Client: How does a minibinder grip a surface that mixes oily side chains, acidic groups and strand backbone needing hydrogen bonds? The target is a Bacillus amino-acid N-acetyltransferase.

Target: MGYKSRLATKEDVGFLKLFLENAELSTEGVDQLFEYFILLENDQKEWVACLGIEPLGTVGLMRSFVVLPKVEEEGIFLLFEKMLQLAQEKKVNQILLATNRMSSIPFLSALGFTAVEKEDLPNELSQSAHGKQLLQTQNVTFMRR

Starting binder: QEEEEEEKDVEELEELAEEIVELIEKAAKAEDEEEQKKVVPKLEKAIKKYVAIAKKGGFPKYRRKLIRFLLRFFKKNNKKKLFIQ

Consultant: It has to cover the oily parts without stranding polar groups. All structures and binding effects here are computed, not measured. Each mutant is compared with the reference, the best design so far.

Client: What about L43F+L70K?

Consultant: Binder Leu43, in helix 2, touches target Met102; Leu70, in helix 3, covers target Pro106 and Phe107. The modelled interaction gets weaker. No reliable pose emerges, so added bulk or buried charge could be responsible.

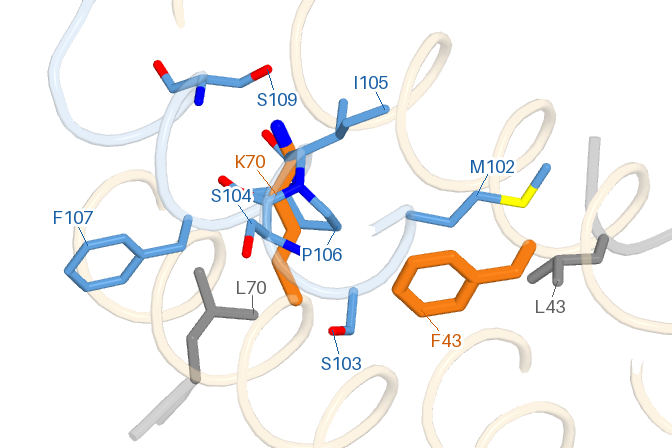
L43F+L70K laid onto the earlier pose near target Met102, Pro106 and Phe107, with old side chains gray, new ones orange and target residues blue. These views use one predicted model apiece and draw its polar contacts as dashes; the text counts only contacts that most of the models share.

Client: And I67L+L82R?

Consultant: Binder Ile67, in helix 3, contacts target Glu73, Phe77 and Phe107, among others; Leu82, in the tail, touches target Ser104 and Phe107 and pairs with Val67's backbone. The predicted effect is positive, and both mutations stay. The pose shifts: Leu67 keeps the hydrophobic contacts, while Arg82 forms a salt bridge with target Glu24. Either change could be helping.

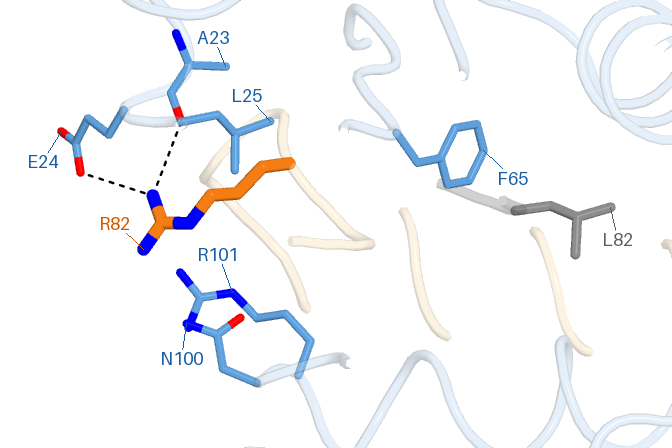
L82R near target Ala23, Glu24 and Leu25, with the old binder laid onto the new pose.

Client: What does L71F+F73P do?

Consultant: In helix 3, Leu71 nestles against target Glu73, Ile76, Phe77 and Phe107, and Phe73 meets target Ser103. The pair is predicted to destabilize the complex greatly, leaving no dependable pose. Proline may break the helix, or phenylalanine may crowd the patch.

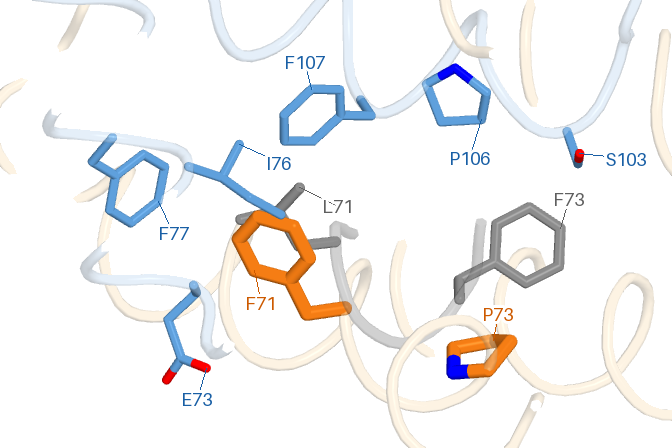
L71F+F73P near target Ile76, Phe77, Ser103 and Phe107.

Client: How about E33R+I84M?

Consultant: Helix 2's Glu33 grazes target Asn139; the tail's Ile84 lies against target Met62, Arg63, Phe65 and Leu97. This mutant is predicted to boost binding and becomes the reference. Arg33 reaches target Met102 and hydrogen-bonds to Thr141, while Met84 keeps the hydrophobic partners. Arginine's reach or methionine's flexibility may explain the gain.

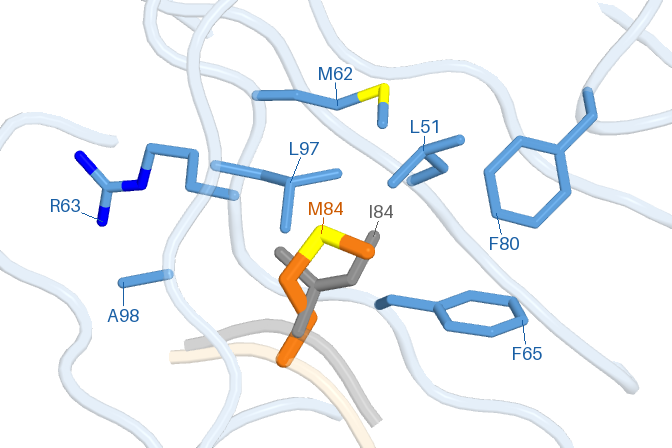
I84M near target Met62, Phe65 and Leu97.

Client: And K75R?

Consultant: Lys75, in helix 3, hydrogen-bonds to the backbone of target Val71. The modelled interaction gets stronger, so arginine is kept. It bonds to the backbones of target Leu68, Pro69 and Val71 and touches Ile76. Its broad guanidinium group probably serves this loop's carbonyls better than a lone amine.

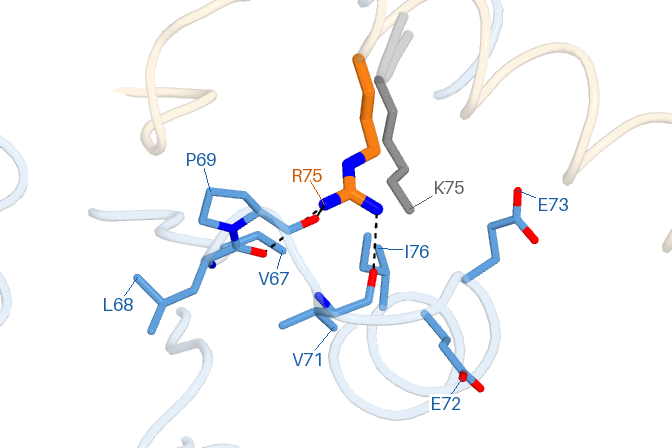
K75R near target Leu68, Pro69, Val71 and Ile76.

Client: What about E44I+F83Y?

Consultant: Glu44, in helix 2, bonds to target Ala115's backbone; the tail's Phe83 rests on target Phe65 and Val67. Predicted binding is about unchanged, and the reference stands. Tyr83 keeps those contacts, while Ile44 meets target Ile105 and Ser109, perhaps offsetting the lost bond.

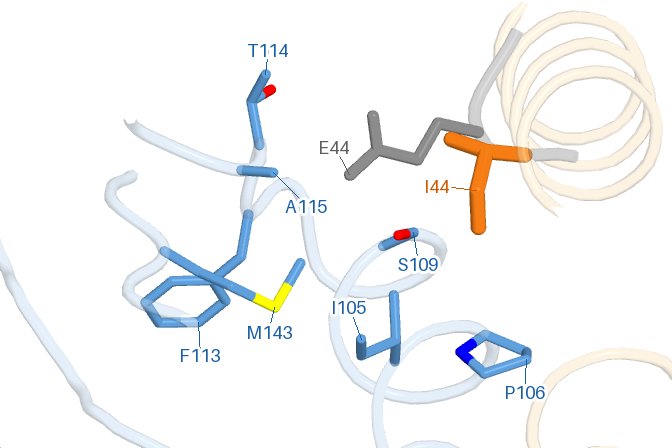
E44I near target Ile105, Ser109 and Ala115.

Client: And L70F+L71K?

Consultant: Both binder leucines cover the hydrophobic patch around target Phe107. This mutant is far less likely to bind, by the model. Its pose is uncertain; charge against an oily surface, or an oversized ring, may be the cause.

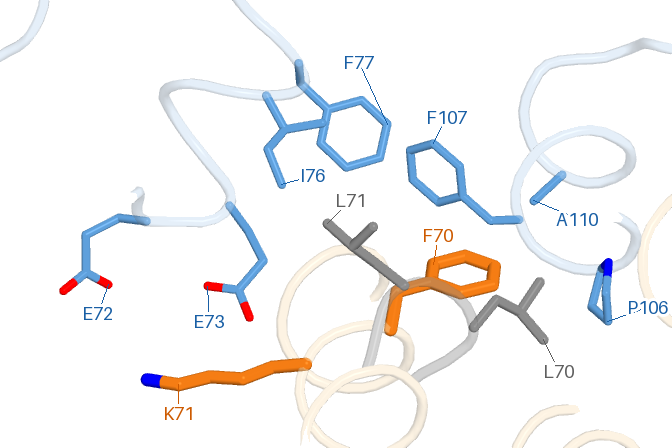
L70F+L71K near target Ile76, Phe77, Pro106 and Phe107.

Client: What does K49R do?

Consultant: Lys49, in helix 2, has no lasting target contact. The predicted effect is neutral, presumably because arginine finds no partner either. Lysine stays.

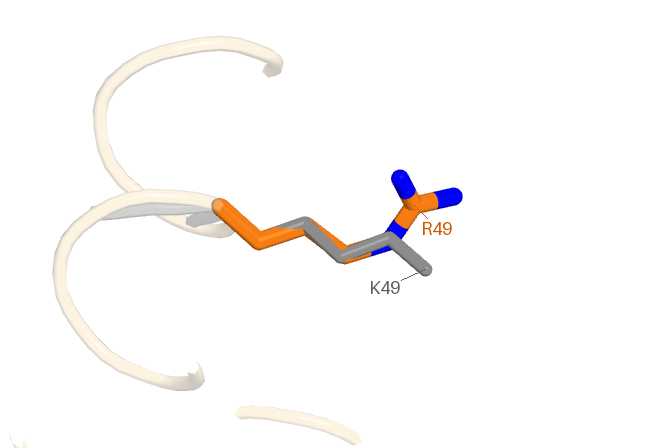
K49R, with no target residue close enough to draw.

Client: How about R68A+M84W?

Consultant: Helix 3's Arg68 forms a salt bridge with target Glu73 and touches Phe77; binder Met84 sits among target Met62, Phe65 and Leu97. The modelled interaction holds level, and neither mutation is kept. Ala68 loses the bridge, while Trp84 additionally reaches target Phe80 and Leu108. Loss and gain may cancel.

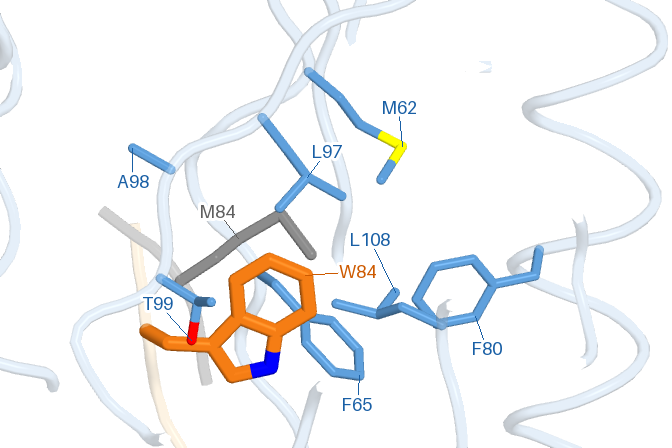
M84W near target Phe65, Phe80, Leu97 and Leu108.

Client: And L71N+Q85H?

Consultant: Binder Leu71 covers target Ile76, Phe77 and Phe107; terminal Gln85 bonds through its backbone to target Ser64 and His130. The predicted effect is strongly negative, with no trustworthy pose. Polar asparagine probably suits the patch poorly, though histidine could also disturb the tail.

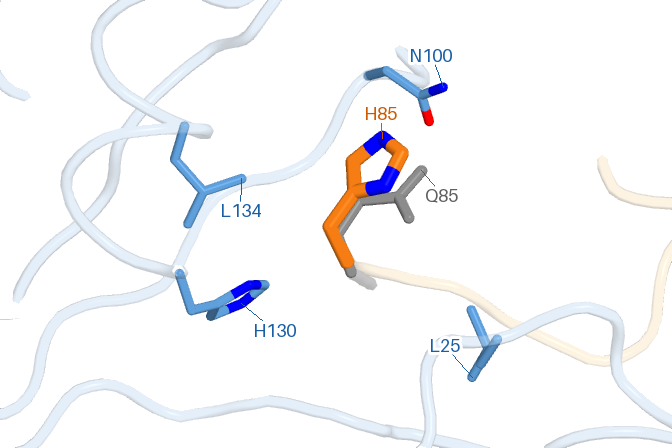
Q85H near target Asn100, His130 and Leu134.

Client: What about V51A+R68H?

Consultant: Val51, in helix 2, touches target Ala110, and binder Arg68 pairs with target Glu73. The mutations are predicted to diminish binding sharply. Ala51 loses contact, and His68 replaces the salt bridge with a hydrogen bond. Since losing that bridge is tolerated in R68A+M84W, suspicion falls on the missing valine, without proof.

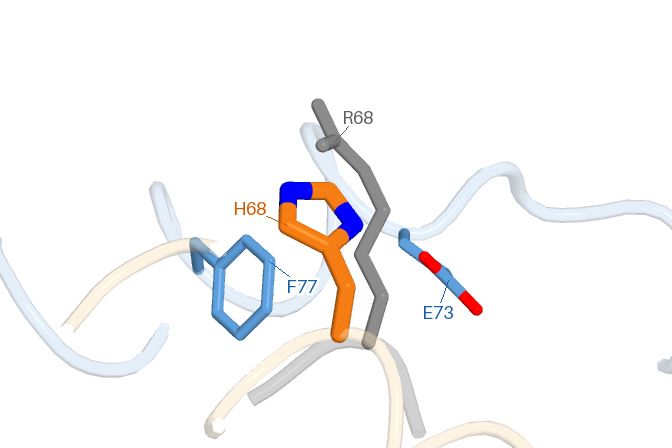
R68H near target Glu73 and Phe77.

Client: And V40G+R82M?

Consultant: Helix 2's Val40 touches target Ile105; binder Arg82 pairs with target Glu24. Predicted binding hardly moves, so the reference remains. Gly40 loses contact, but Met82 finds target Phe65 and Ile76 and pairs with Val67's backbone, possibly compensating.

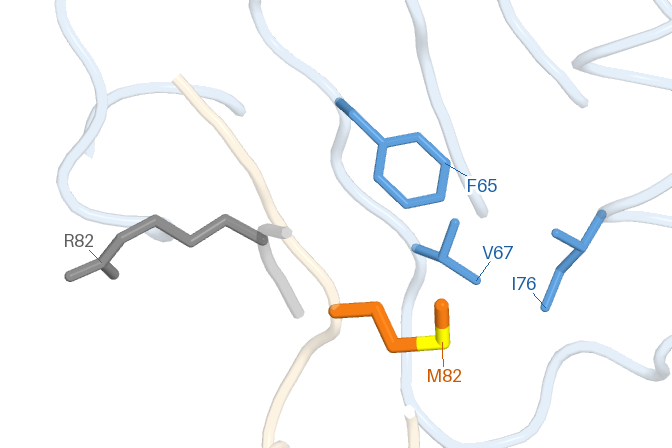
R82M near target Phe65, Val67 and Ile76, with the old binder laid onto the new pose.

Client: What does L71R+F74N do?

Consultant: Binder Leu71 occupies the hydrophobic patch, and Phe74, a helical turn along, lies on target Ser103 and Ser104. The modelled interaction gets much weaker. Arg71 bonds to the target's loop backbone but leaves Phe77, and Asn74 bonds to both serines. Binder Arg72 also loses its salt bridge with target Glu73. The new hydrogen bonds apparently cannot repay the losses.

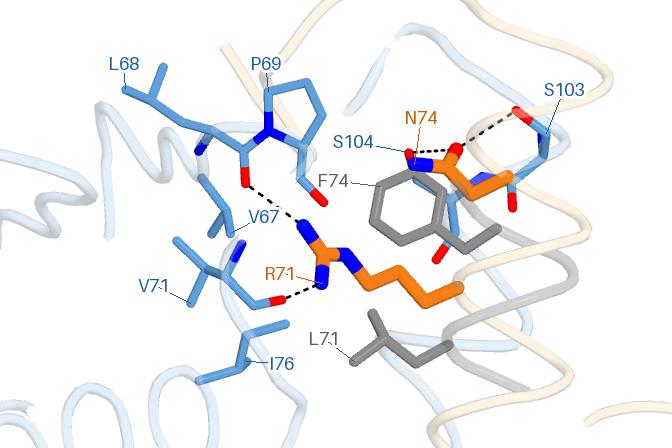
L71R+F74N near target Leu68, Val71, Ser103 and Ser104.

Client: How about I47T+R75I?

Consultant: Ile47, in helix 2, spans target Pro106, Ser109 and Ala110; binder Arg75 holds the target's loop backbone. This pair is predicted to destabilize the complex severely. Thr47 retains only target Ala110, and Ile75 only target Ile76. Reduced packing and lost hydrogen bonds may both matter.

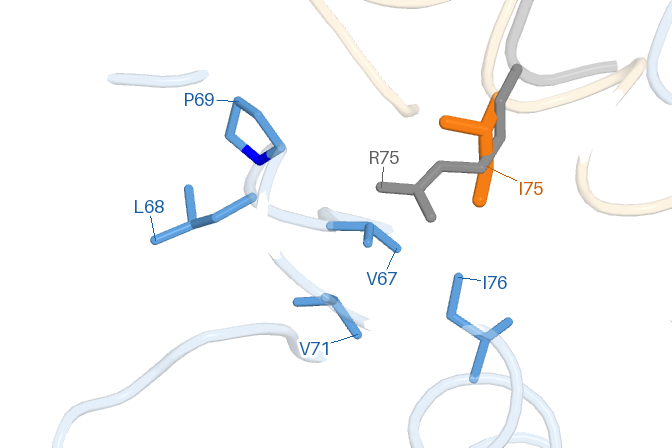
R75I near target Leu68, Pro69, Val71 and Ile76.

Client: And L70M+F83L?

Consultant: Binder Leu70 covers target Pro106 and Phe107; binder Phe83 rests on target Phe65 and Val67. By the model, this mutant is much less likely to bind. Met70 keeps its partners, Leu83 trades target Val67 for Phe107, and helix 2 loses contacts with target Phe113 and Thr114. These changes do not clearly explain so large a drop.

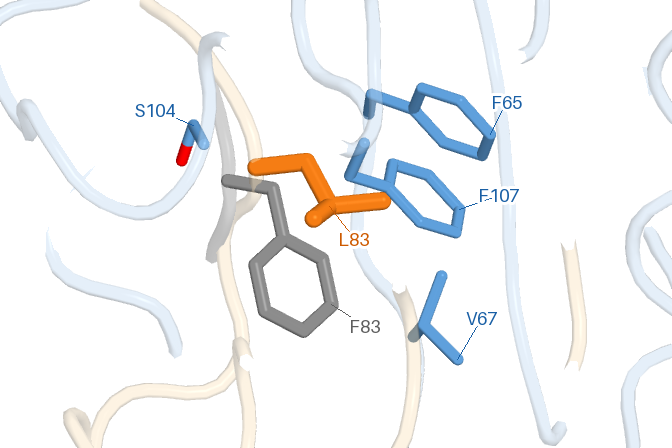
F83L near target Phe65, Val67 and Phe107.

Client: What about F74M+F83Y?

Consultant: Binder Phe74 touches target Ser103 and Ser104, while Phe83 meets target Phe65 and Val67. The pair is predicted to stabilize the complex and joins the reference. Met74 additionally reaches target Phe65 and Phe107, and Tyr83 adds a backbone bond to target Thr99. F83Y is neutral alongside E44I, which hints that flexible methionine helps, but neither mutation appears alone.

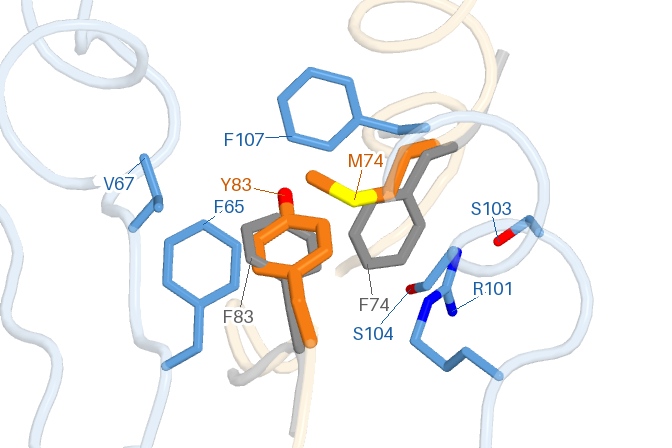
F74M+F83Y near target Phe65, Val67, Ser104 and Phe107.

Client: And L70N?

Consultant: Binder Leu70 still lies on target Pro106 and Phe107. The predicted effect is strongly negative. Asn70 touches both and bonds to Pro106's backbone, while binder Lys48 loses target Phe113 and Thr114. An amide is probably poor cover for these nonpolar rings.

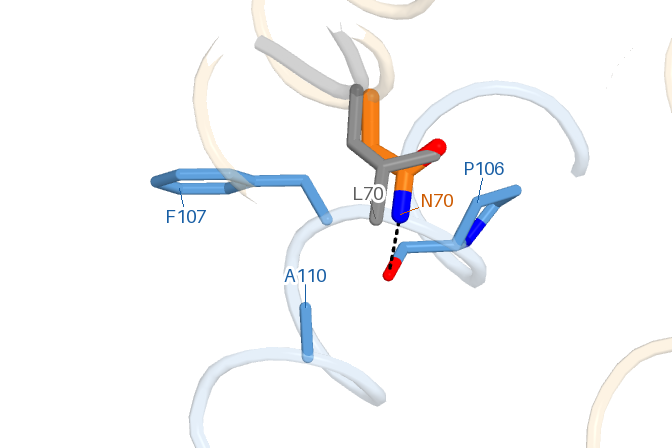
L70N near target Pro106, Phe107 and Ala110.

Client: Which design comes out best?

Consultant: The one carrying E33R+I67L+F74M+K75R+L82R+F83Y+I84M. Its modelled interaction is far stronger than the starting binder's, and its interface is confidently predicted.

Final binder: QEEEEEEKDVEELEELAEEIVELIEKAAKAEDREEQKKVVPKLEKAIKKYVAIAKKGGFPKYRRKLLRFLLRFMRKNNKKKRYMQ

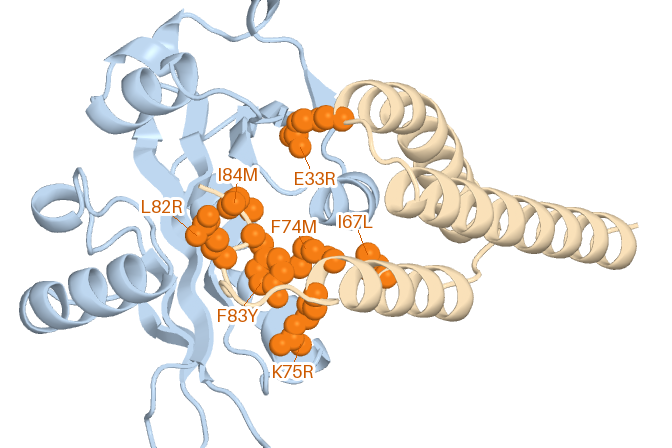
The final complex, with the target pale blue, the binder pale orange and side chains that differ from the start as orange spheres.

Client: So what does this target want?

Consultant: The predictions favor a hydrophobic helical face around target Phe77, Pro106, Phe107 and Ala110, supplied by binder Ile47, Val51, Leu67, Leu70, Leu71 and Met74. Beside it, they favor binder Arg75 donating hydrogen bonds to the target's loop. The tail pairs with the target's strand backbone, with an aromatic ring at binder position 83 and a sizeable hydrophobic side chain at 84. Binder Arg68 and Arg82 meet target glutamates, but seem replaceable in some combinations.

The predictions disfavor polar replacements on the hydrophobic face, most clearly at binder position 70. Every mutant altering binder Leu71 also fares much worse, as do those shrinking Ile47 or Val51 or putting proline in helix 3, though these warnings all rest on paired mutations.